The target was a J domain-containing protein from a wasp of the family Vespidae. Its binding site combined a helical surface, where aromatic side chains lay among positively charged ones, with an adjoining loop.

Target sequence: MDIYDYYNKLGCSMDSSYEDIKHAYYHRARQLHPDKTIGTEENTKEFQLLAEAWSILKDPDLRKKYDTECKQAELESNNIIVHATVHSHELQATNKKDVLSFPCRCGNYYKIDKEILEEKNCSIYVTCEEFVVEVLK

Starting minibinder, 69 residues: SREEEARRALEEMRRLLAELREVMAAEGPDRAKKARAIMDEFFNYFDLFDDGNEEADALFDEFIRALAQ

Structure prediction before any mutation:
């Protein structure tokens, strides 16, 4: 699946609010033309893709996971330069139970959701404003 | 009243969804024409919920899934 393809299918963006995504979904559904192709494999596929995109983007948890996966894929495909490598046990607790951090040389912090770290079986890339670290499990 | 109109619209949307499911399952020669007519009527009722309605939204999702079969 192409990076950010669900947003493209609905005609919205990762910056869109829930209400904007919902309206885009409804608008897109109305534009599909059942006259020539309903009950055909092509028309069924278009409605299937629309429903799939909405099922992910309507749920804030699924959307967050999707956005994180897309950002990860984008970083990997762009041949990024990793500025540091850290092990997951080096990450620091924060005042948010589900968020870990690590200080960046820019003065800010890299922030990682524990859930994303636990779901991946491989290393992940985390960005600060300007810098990228690879977190090893 | 507005509440009565909304209730009737939801009832009509439920009936149209059931009709769509029958039309899609039957696979008759007029399936595309029948589904289009149902879809047009369904969306006309859905438009009454500009401010949002949880049941109307759920019915819309089910309607799209029925078209996706």
């Amino acid at each position: 699946m192409d990076i950010y393809d669900y947003y493209n299918k609905l005609g919205c963006s990762m910056d869109s609010s829930y209400e904007d995504i919902k309206h885009a979904y409804y608008h897109r559904a109305r534009q599909l033309h059942p006259d020539k192709t309903i009950g055909t494999e092509e028309n069924t596929k278009e409605f299937q893709l629309l429903a799939e995109a909405w099922s992910i983007l309507k749920d804030p948890d699924l959307r967050k996971k999707y956005d994180t996966e897309c950002k990860q894929a984008e970083l990997e495909s762009n041949n990024i330069i990793v500025h540091a490598t850290v092990h997951s046990h080096e990450l620091q607790a924060t005042n948010k139970k589900d968020v870990l951090s690590f200080p960046c040389r820019c003065g800010n912090y890299y922030k990682i959701d524990k859930e994303i770290l636990e779901e991946k079986n491989c290393s992940i890339y985390v960005t600060c404003e300007e810098f990228v670290v690879e977190v090893l499990k | 009243s507005r509440e009565e109109e909304a209730r009737r619209a939801l009832e009509e949307m439920r009936r149209l969804l059931a009709e769509l499911r029958e039309v899609m399952a039957a696979e008759g020669p007029d399936r595309a024409k029948k589904a289009r007519a149902i879809m047009d009527e369904f969306f006309n009722y859905f438009d009454l919920f500009d401010d949002g309605n949880e049941e109307a939204d759920a019915l819309f999702d089910e309607f799209i899934r029925a078209l996706a079969q």

Every structure and binding outcome here was computed, and none was measured in an experiment.

In the starting model, the binder's second helix ran from the target's loop residues P34, D35, I38 and G39 to its R30 and Y26. The third helix covered the target's Y25, Y26, A29 and F47, with polar links that included its K22, Q48, W54 and K58. Each mutant was made from, and compared with, the best design so far, called the template.

The first mutant carried A68T, near the end of the binder's third helix, where alanine rested against the target's F47 and Q48 and made a backbone hydrogen bond to Q48. In silico, affinity declined relative to the template. Threonine kept the packing but lost the hydrogen bond, perhaps because its branched side chain nudged the backbone away.

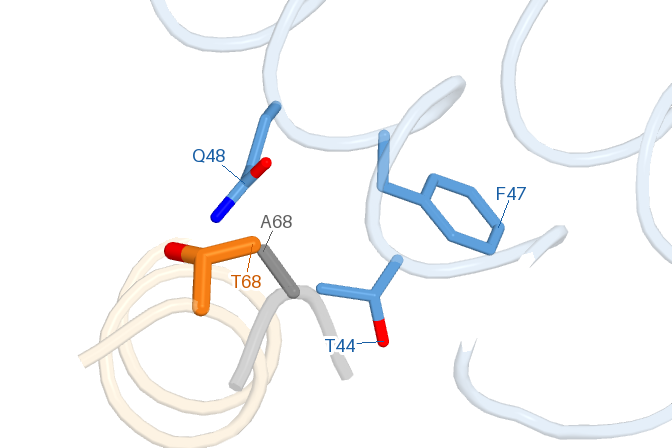
Binder mutation A68T, with the old side chain in gray, the new one in orange and target residues T44, F47 and Q48 in blue. These views use one predicted model apiece and draw its polar contacts as dashes; a bond that most other predictions lack is treated as absent in the text.

A35F/Q69L changed a second-helix alanine that lay against the target's I38 and the terminal glutamine, which grazed the target's T44. This mutant was predicted to associate about as readily as the template and was not kept. The new residues had the same partners as the old, suggesting that the added hydrophobic surface found little more to cover.

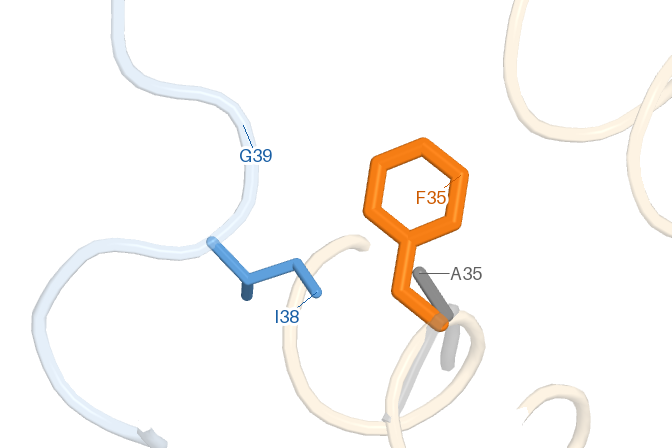
Binder mutation A35F beside target residues I38 and G39.

L67S replaced a third-helix leucine that leaned on the target's F47. The predicted effect was much weaker binding. The mutant could not be placed reliably on the target, so its contacts were unknown. A small, polar serine probably could not provide the hydrophobic cover that leucine gave the aromatic ring.

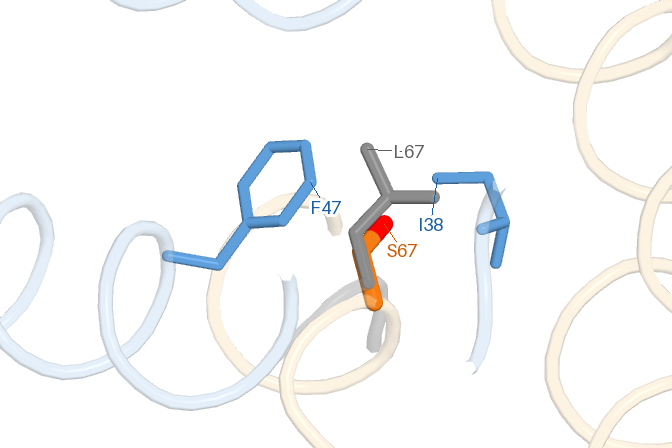
Binder mutation L67S with target residues I38 and F47.

D57Y/I64A also altered the third helix. The binder's D57 formed a salt bridge with the target's K22 and a hydrogen bond with its Y26, while the binder's I64 sat against the target's F47. Computed affinity fell far below the template's, and no dependable binding arrangement emerged. Losing the charge pair, shrinking the hydrophobic side chain, or both could have been responsible.

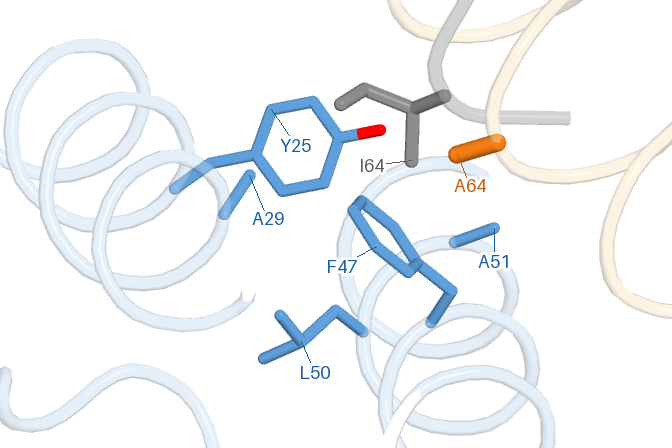
Binder mutation I64A among target residues Y25, A29, F47, L50 and A51.

F43N exchanged a second-helix phenylalanine that lay along the target's R30. The mutant was modelled as associating less readily than the template. Asparagine still touched R30, but the binder's D61 lost its hydrogen bond to the target's Y25. Arginine has a hydrocarbon stem beneath its charged tip, which a short polar side chain may have covered poorly.

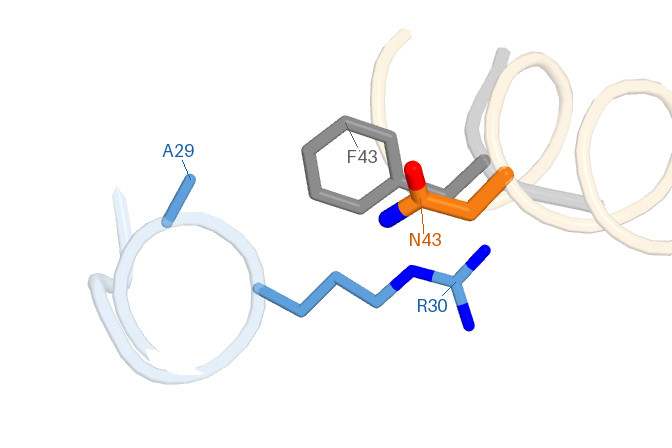
Binder mutation F43N next to target residues A29 and R30.

F60Y/A68S added hydroxyl groups to the third helix. The binder's F60 nestled among the target's Y25, Y26 and A29, while its A68 met the target's F47 and Q48. Binding was expected to become much weaker, and the model gave no trustworthy placement. Burying a tyrosine hydroxyl in a snug site could have been costly, but its effect could not be separated from the serine's.

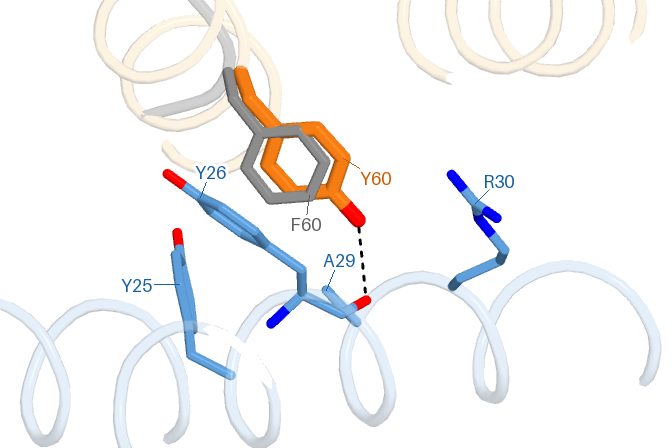
Binder mutation F60Y with target residues Y25, Y26, A29 and R30.

R36L/F60Y paired the same tyrosine with a second-helix mutation. The binder's R36 had touched the target's P34 and D35, forming a salt bridge with the latter. Predicted affinity dropped steeply, again without a reliable complex to inspect. Suspicion fell on F60Y as the mutation shared with the previous mutant, although it was never tested alone.

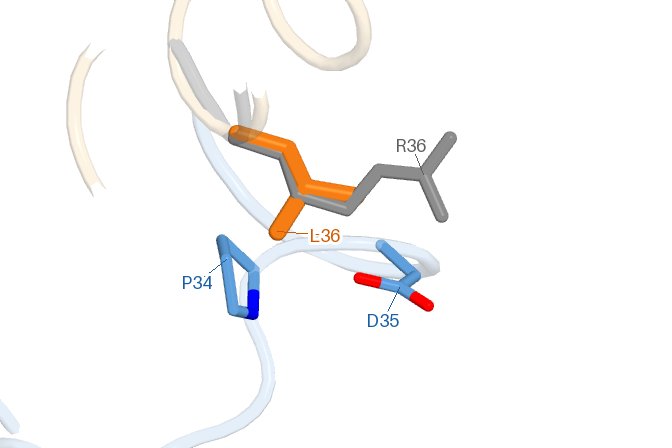
Binder mutation R36L near target residues P34 and D35, with the mutant superimposed on the template's pose.

F46Y added a hydroxyl to a second-helix ring that contacted the target's Y26. In the model, the mutant associated about as readily as the template, which stayed unchanged. Tyrosine preserved the contact, and the binder's D57 now also packed against Y26. The ring seemed to be the useful part, with the hydroxyl merely tolerated.

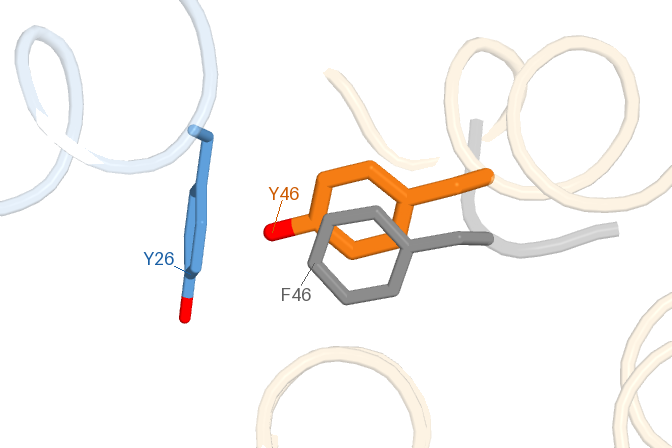
Binder mutation A-to-one side of target residue Y26 is F46Y.

A68F put a large ring in place of the binder alanine beside the target's F47 and Q48. The computed result was weaker binding. Phenylalanine touched the target's L32 and F47 but gave up both the packing and the backbone hydrogen bond with Q48. Together with A68T, this suggested that a small side chain let the end of the helix approach closely enough to form that bond.

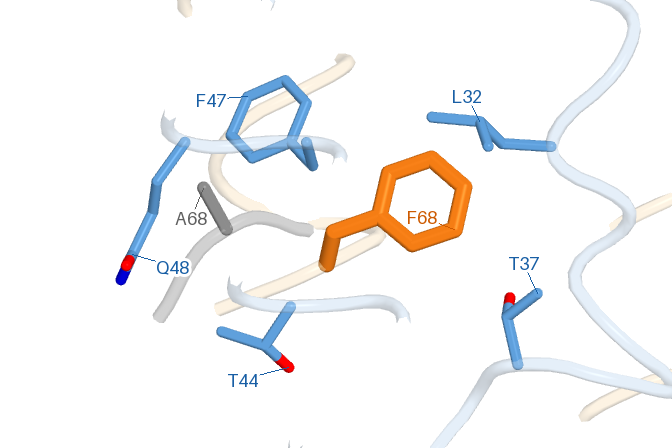
Binder mutation A68F amid target residues L32, T37, T44, F47 and Q48.

R36G removed the second-helix side chain that lay over the target's P34 and paired with its D35. In silico, affinity improved over the template. Glycine made a backbone hydrogen bond to the target's H33, while the binder's A35 gained contact with the target's P34 and its M39 with the target's A29. Glycine usually destabilizes a helix, but here it may have allowed a closer fit to the loop that was worth more than the salt bridge. The R36G mutant became the template.

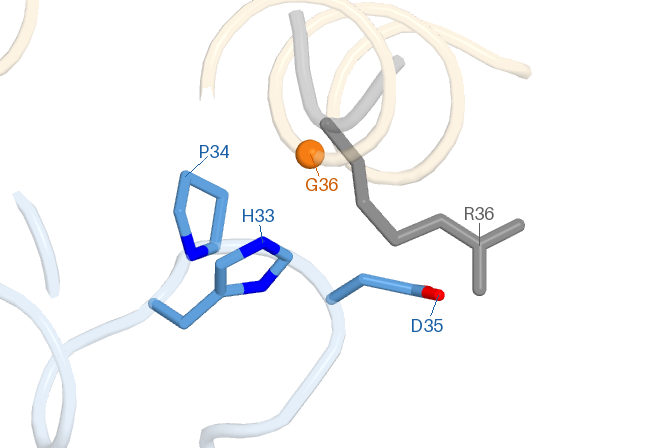
Binder mutation R36G facing target residues H33, P34 and D35.

On this background, F46H revisited the binder ring next to the target's Y26. Predicted association was about as favorable as the template's, and the mutation was not carried forward. Histidine maintained the contact, as tyrosine had, so this position appeared to accept rings of differing size and polarity.

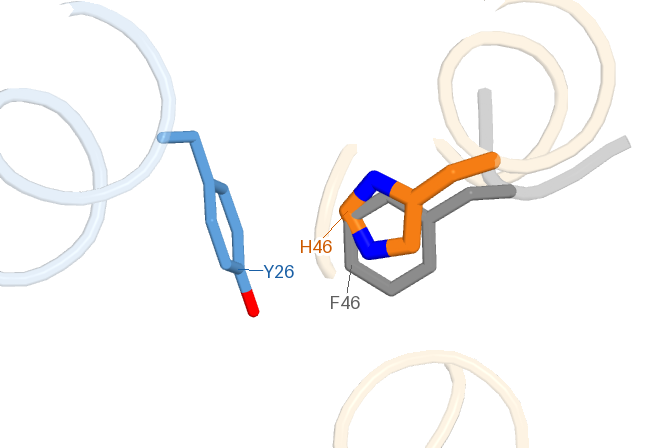
Binder mutation F46H alongside target residue Y26.

F60H made the same exchange at the third-helix phenylalanine among the target's Y25, Y26 and A29. Binding was predicted to weaken. Histidine retained Y25 and Y26 but no longer reached A29. The binder's M39 also lost touch with A29, and its I64 with the target's F47. A smaller, more polar ring probably filled this hollow less well and loosened the packing around it.

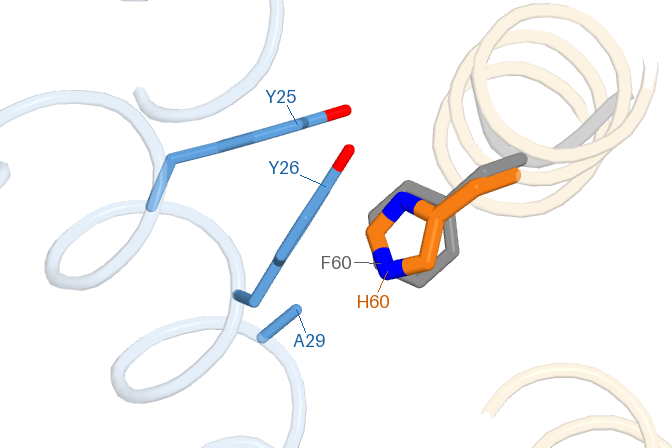
Binder mutation F60H with target residues Y25, Y26 and A29.

A32R/D57E changed opposite ends of the interface. In the current template, the second helix's A32 only brushed the target's P34 and D35, while the third helix's D57 still bonded to the target's K22 and Y26. Modelled affinity rose above the template's. The new arginine donated a hydrogen bond to the backbone of the target's I38. Glutamate kept the K22 salt bridge and added packing against that lysine, though the Y26 hydrogen bond disappeared. Elsewhere, the binder's D51 gained a hydrogen bond to the target's H23, and its M39 lost contact with the target's A29. Longer side chains may have reached their partners more easily, but neither mutation could be credited alone. Both joined R36G in the template.

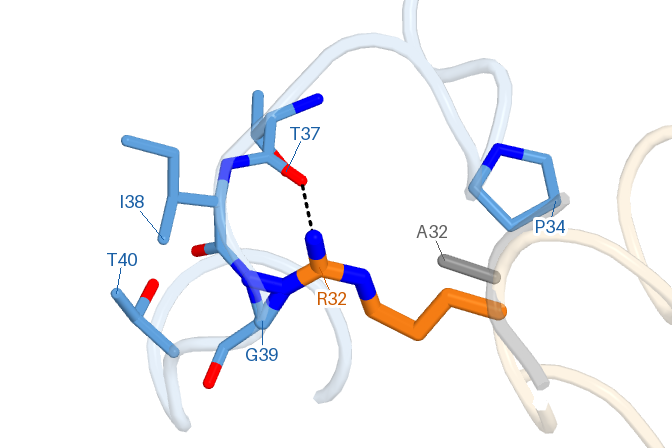
Binder mutation A32R near target residues P34, T37, I38, G39 and T40.

E27G/K33E altered a binder loop glutamate with no lasting target contact and a second-helix lysine that skimmed the target's D35. The mutant was expected to associate about as readily as the template and was set aside. The new glutamate remained at the fringe of D35, perhaps too loosely engaged for the like charges to matter. The binder's L67 lost a contact with the target's P34 at no evident net cost.

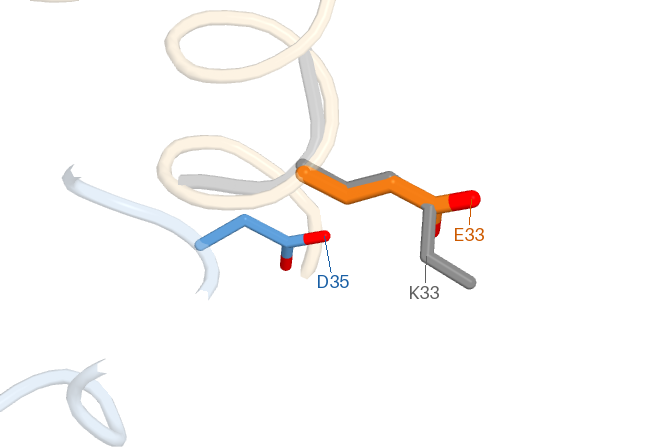
Binder mutation K33E and target residue D35.

I64H replaced the third-helix isoleucine, which now rested on the target's Y25 and F47. The predicted consequence was far weaker binding. Yet histidine touched the target's Y25, F47, L50 and A51 and hydrogen-bonded to Y25, while the binder's M39 gained contact with the target's R30. The binder's D61, however, lost its own bond to Y25. Burying a polar ring among hydrophobic residues probably cost more than the new contacts returned, a reminder that touching more of the target need not mean fitting it better.

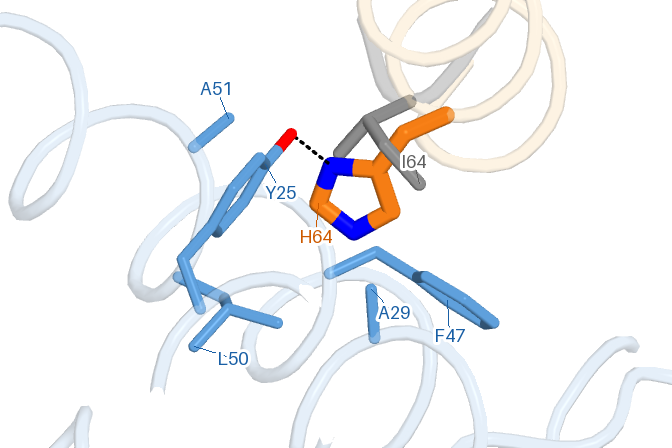
Binder mutation I64H among target residues Y25, A29, F47, L50 and A51.

E22R reversed a charge on the binder's first helix, at a position with no persistent target contact. Computed affinity was on par with the template's, and the mutation was not retained. Arginine found no steady partner either, as would be expected outside the interface.

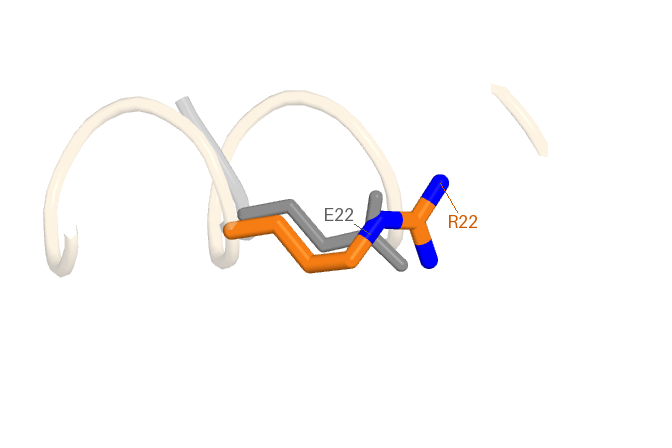
Binder mutation E22R, with no target residue near enough to be shown.

F43I swapped the second-helix ring on the target's R30 for a branched aliphatic side chain. The mutant was predicted to associate about as readily as the template, which was kept. Isoleucine still lay against R30. Set beside the earlier F43N result, this implied that hydrophobic character mattered more here than aromaticity.

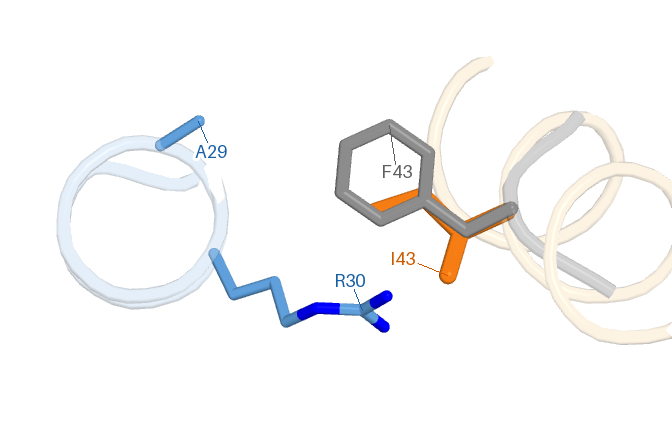
Binder mutation F43I beside target residues A29 and R30.

The best design overall was therefore A32R/R36G/D57E. It was predicted to bind far better than the starting design, and its interface was modelled with confidence.

Final sequence: SREEEARRALEEMRRLLAELREVMAAEGPDRRKKAGAIMDEFFNYFDLFDDGNEEAEALFDEFIRALAQ

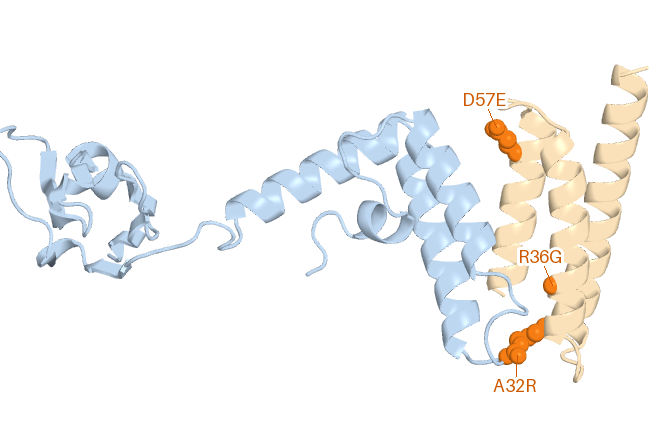
The whole final complex, with the target in pale blue, the binder in pale orange and the side chains that differ from the start as orange spheres.

Against this target, the predictions favored a hydrophobic face on the binder's third helix: phenylalanine at 60 against the target's Y25, Y26 and A29, isoleucine at 64 against its Y25 and F47, and leucine at 67 against its P34 and F47. A small alanine at binder position 68 preserved the backbone bond to the target's Q48. On the second helix, position 43 was best kept hydrophobic against the target's R30, position 46 accepted each ring tried against the target's Y26, and glycine was preferred to arginine at 36, beside the target's loop.

Around this core, the favored design carried arginine at 32 and glutamate at 57, supported only as a pair, reaching the target's I38 backbone and K22. The binder's D47 and D61 complemented the target's R30 and K58, and its D40 and D51 bonded to the target's H33 and H23, although none of these aspartates was varied. Changes at the fringe or away from the site made little difference. The predictions argued against polar replacements at binder positions 43, 60, 64 and 67, and against added bulk at 68.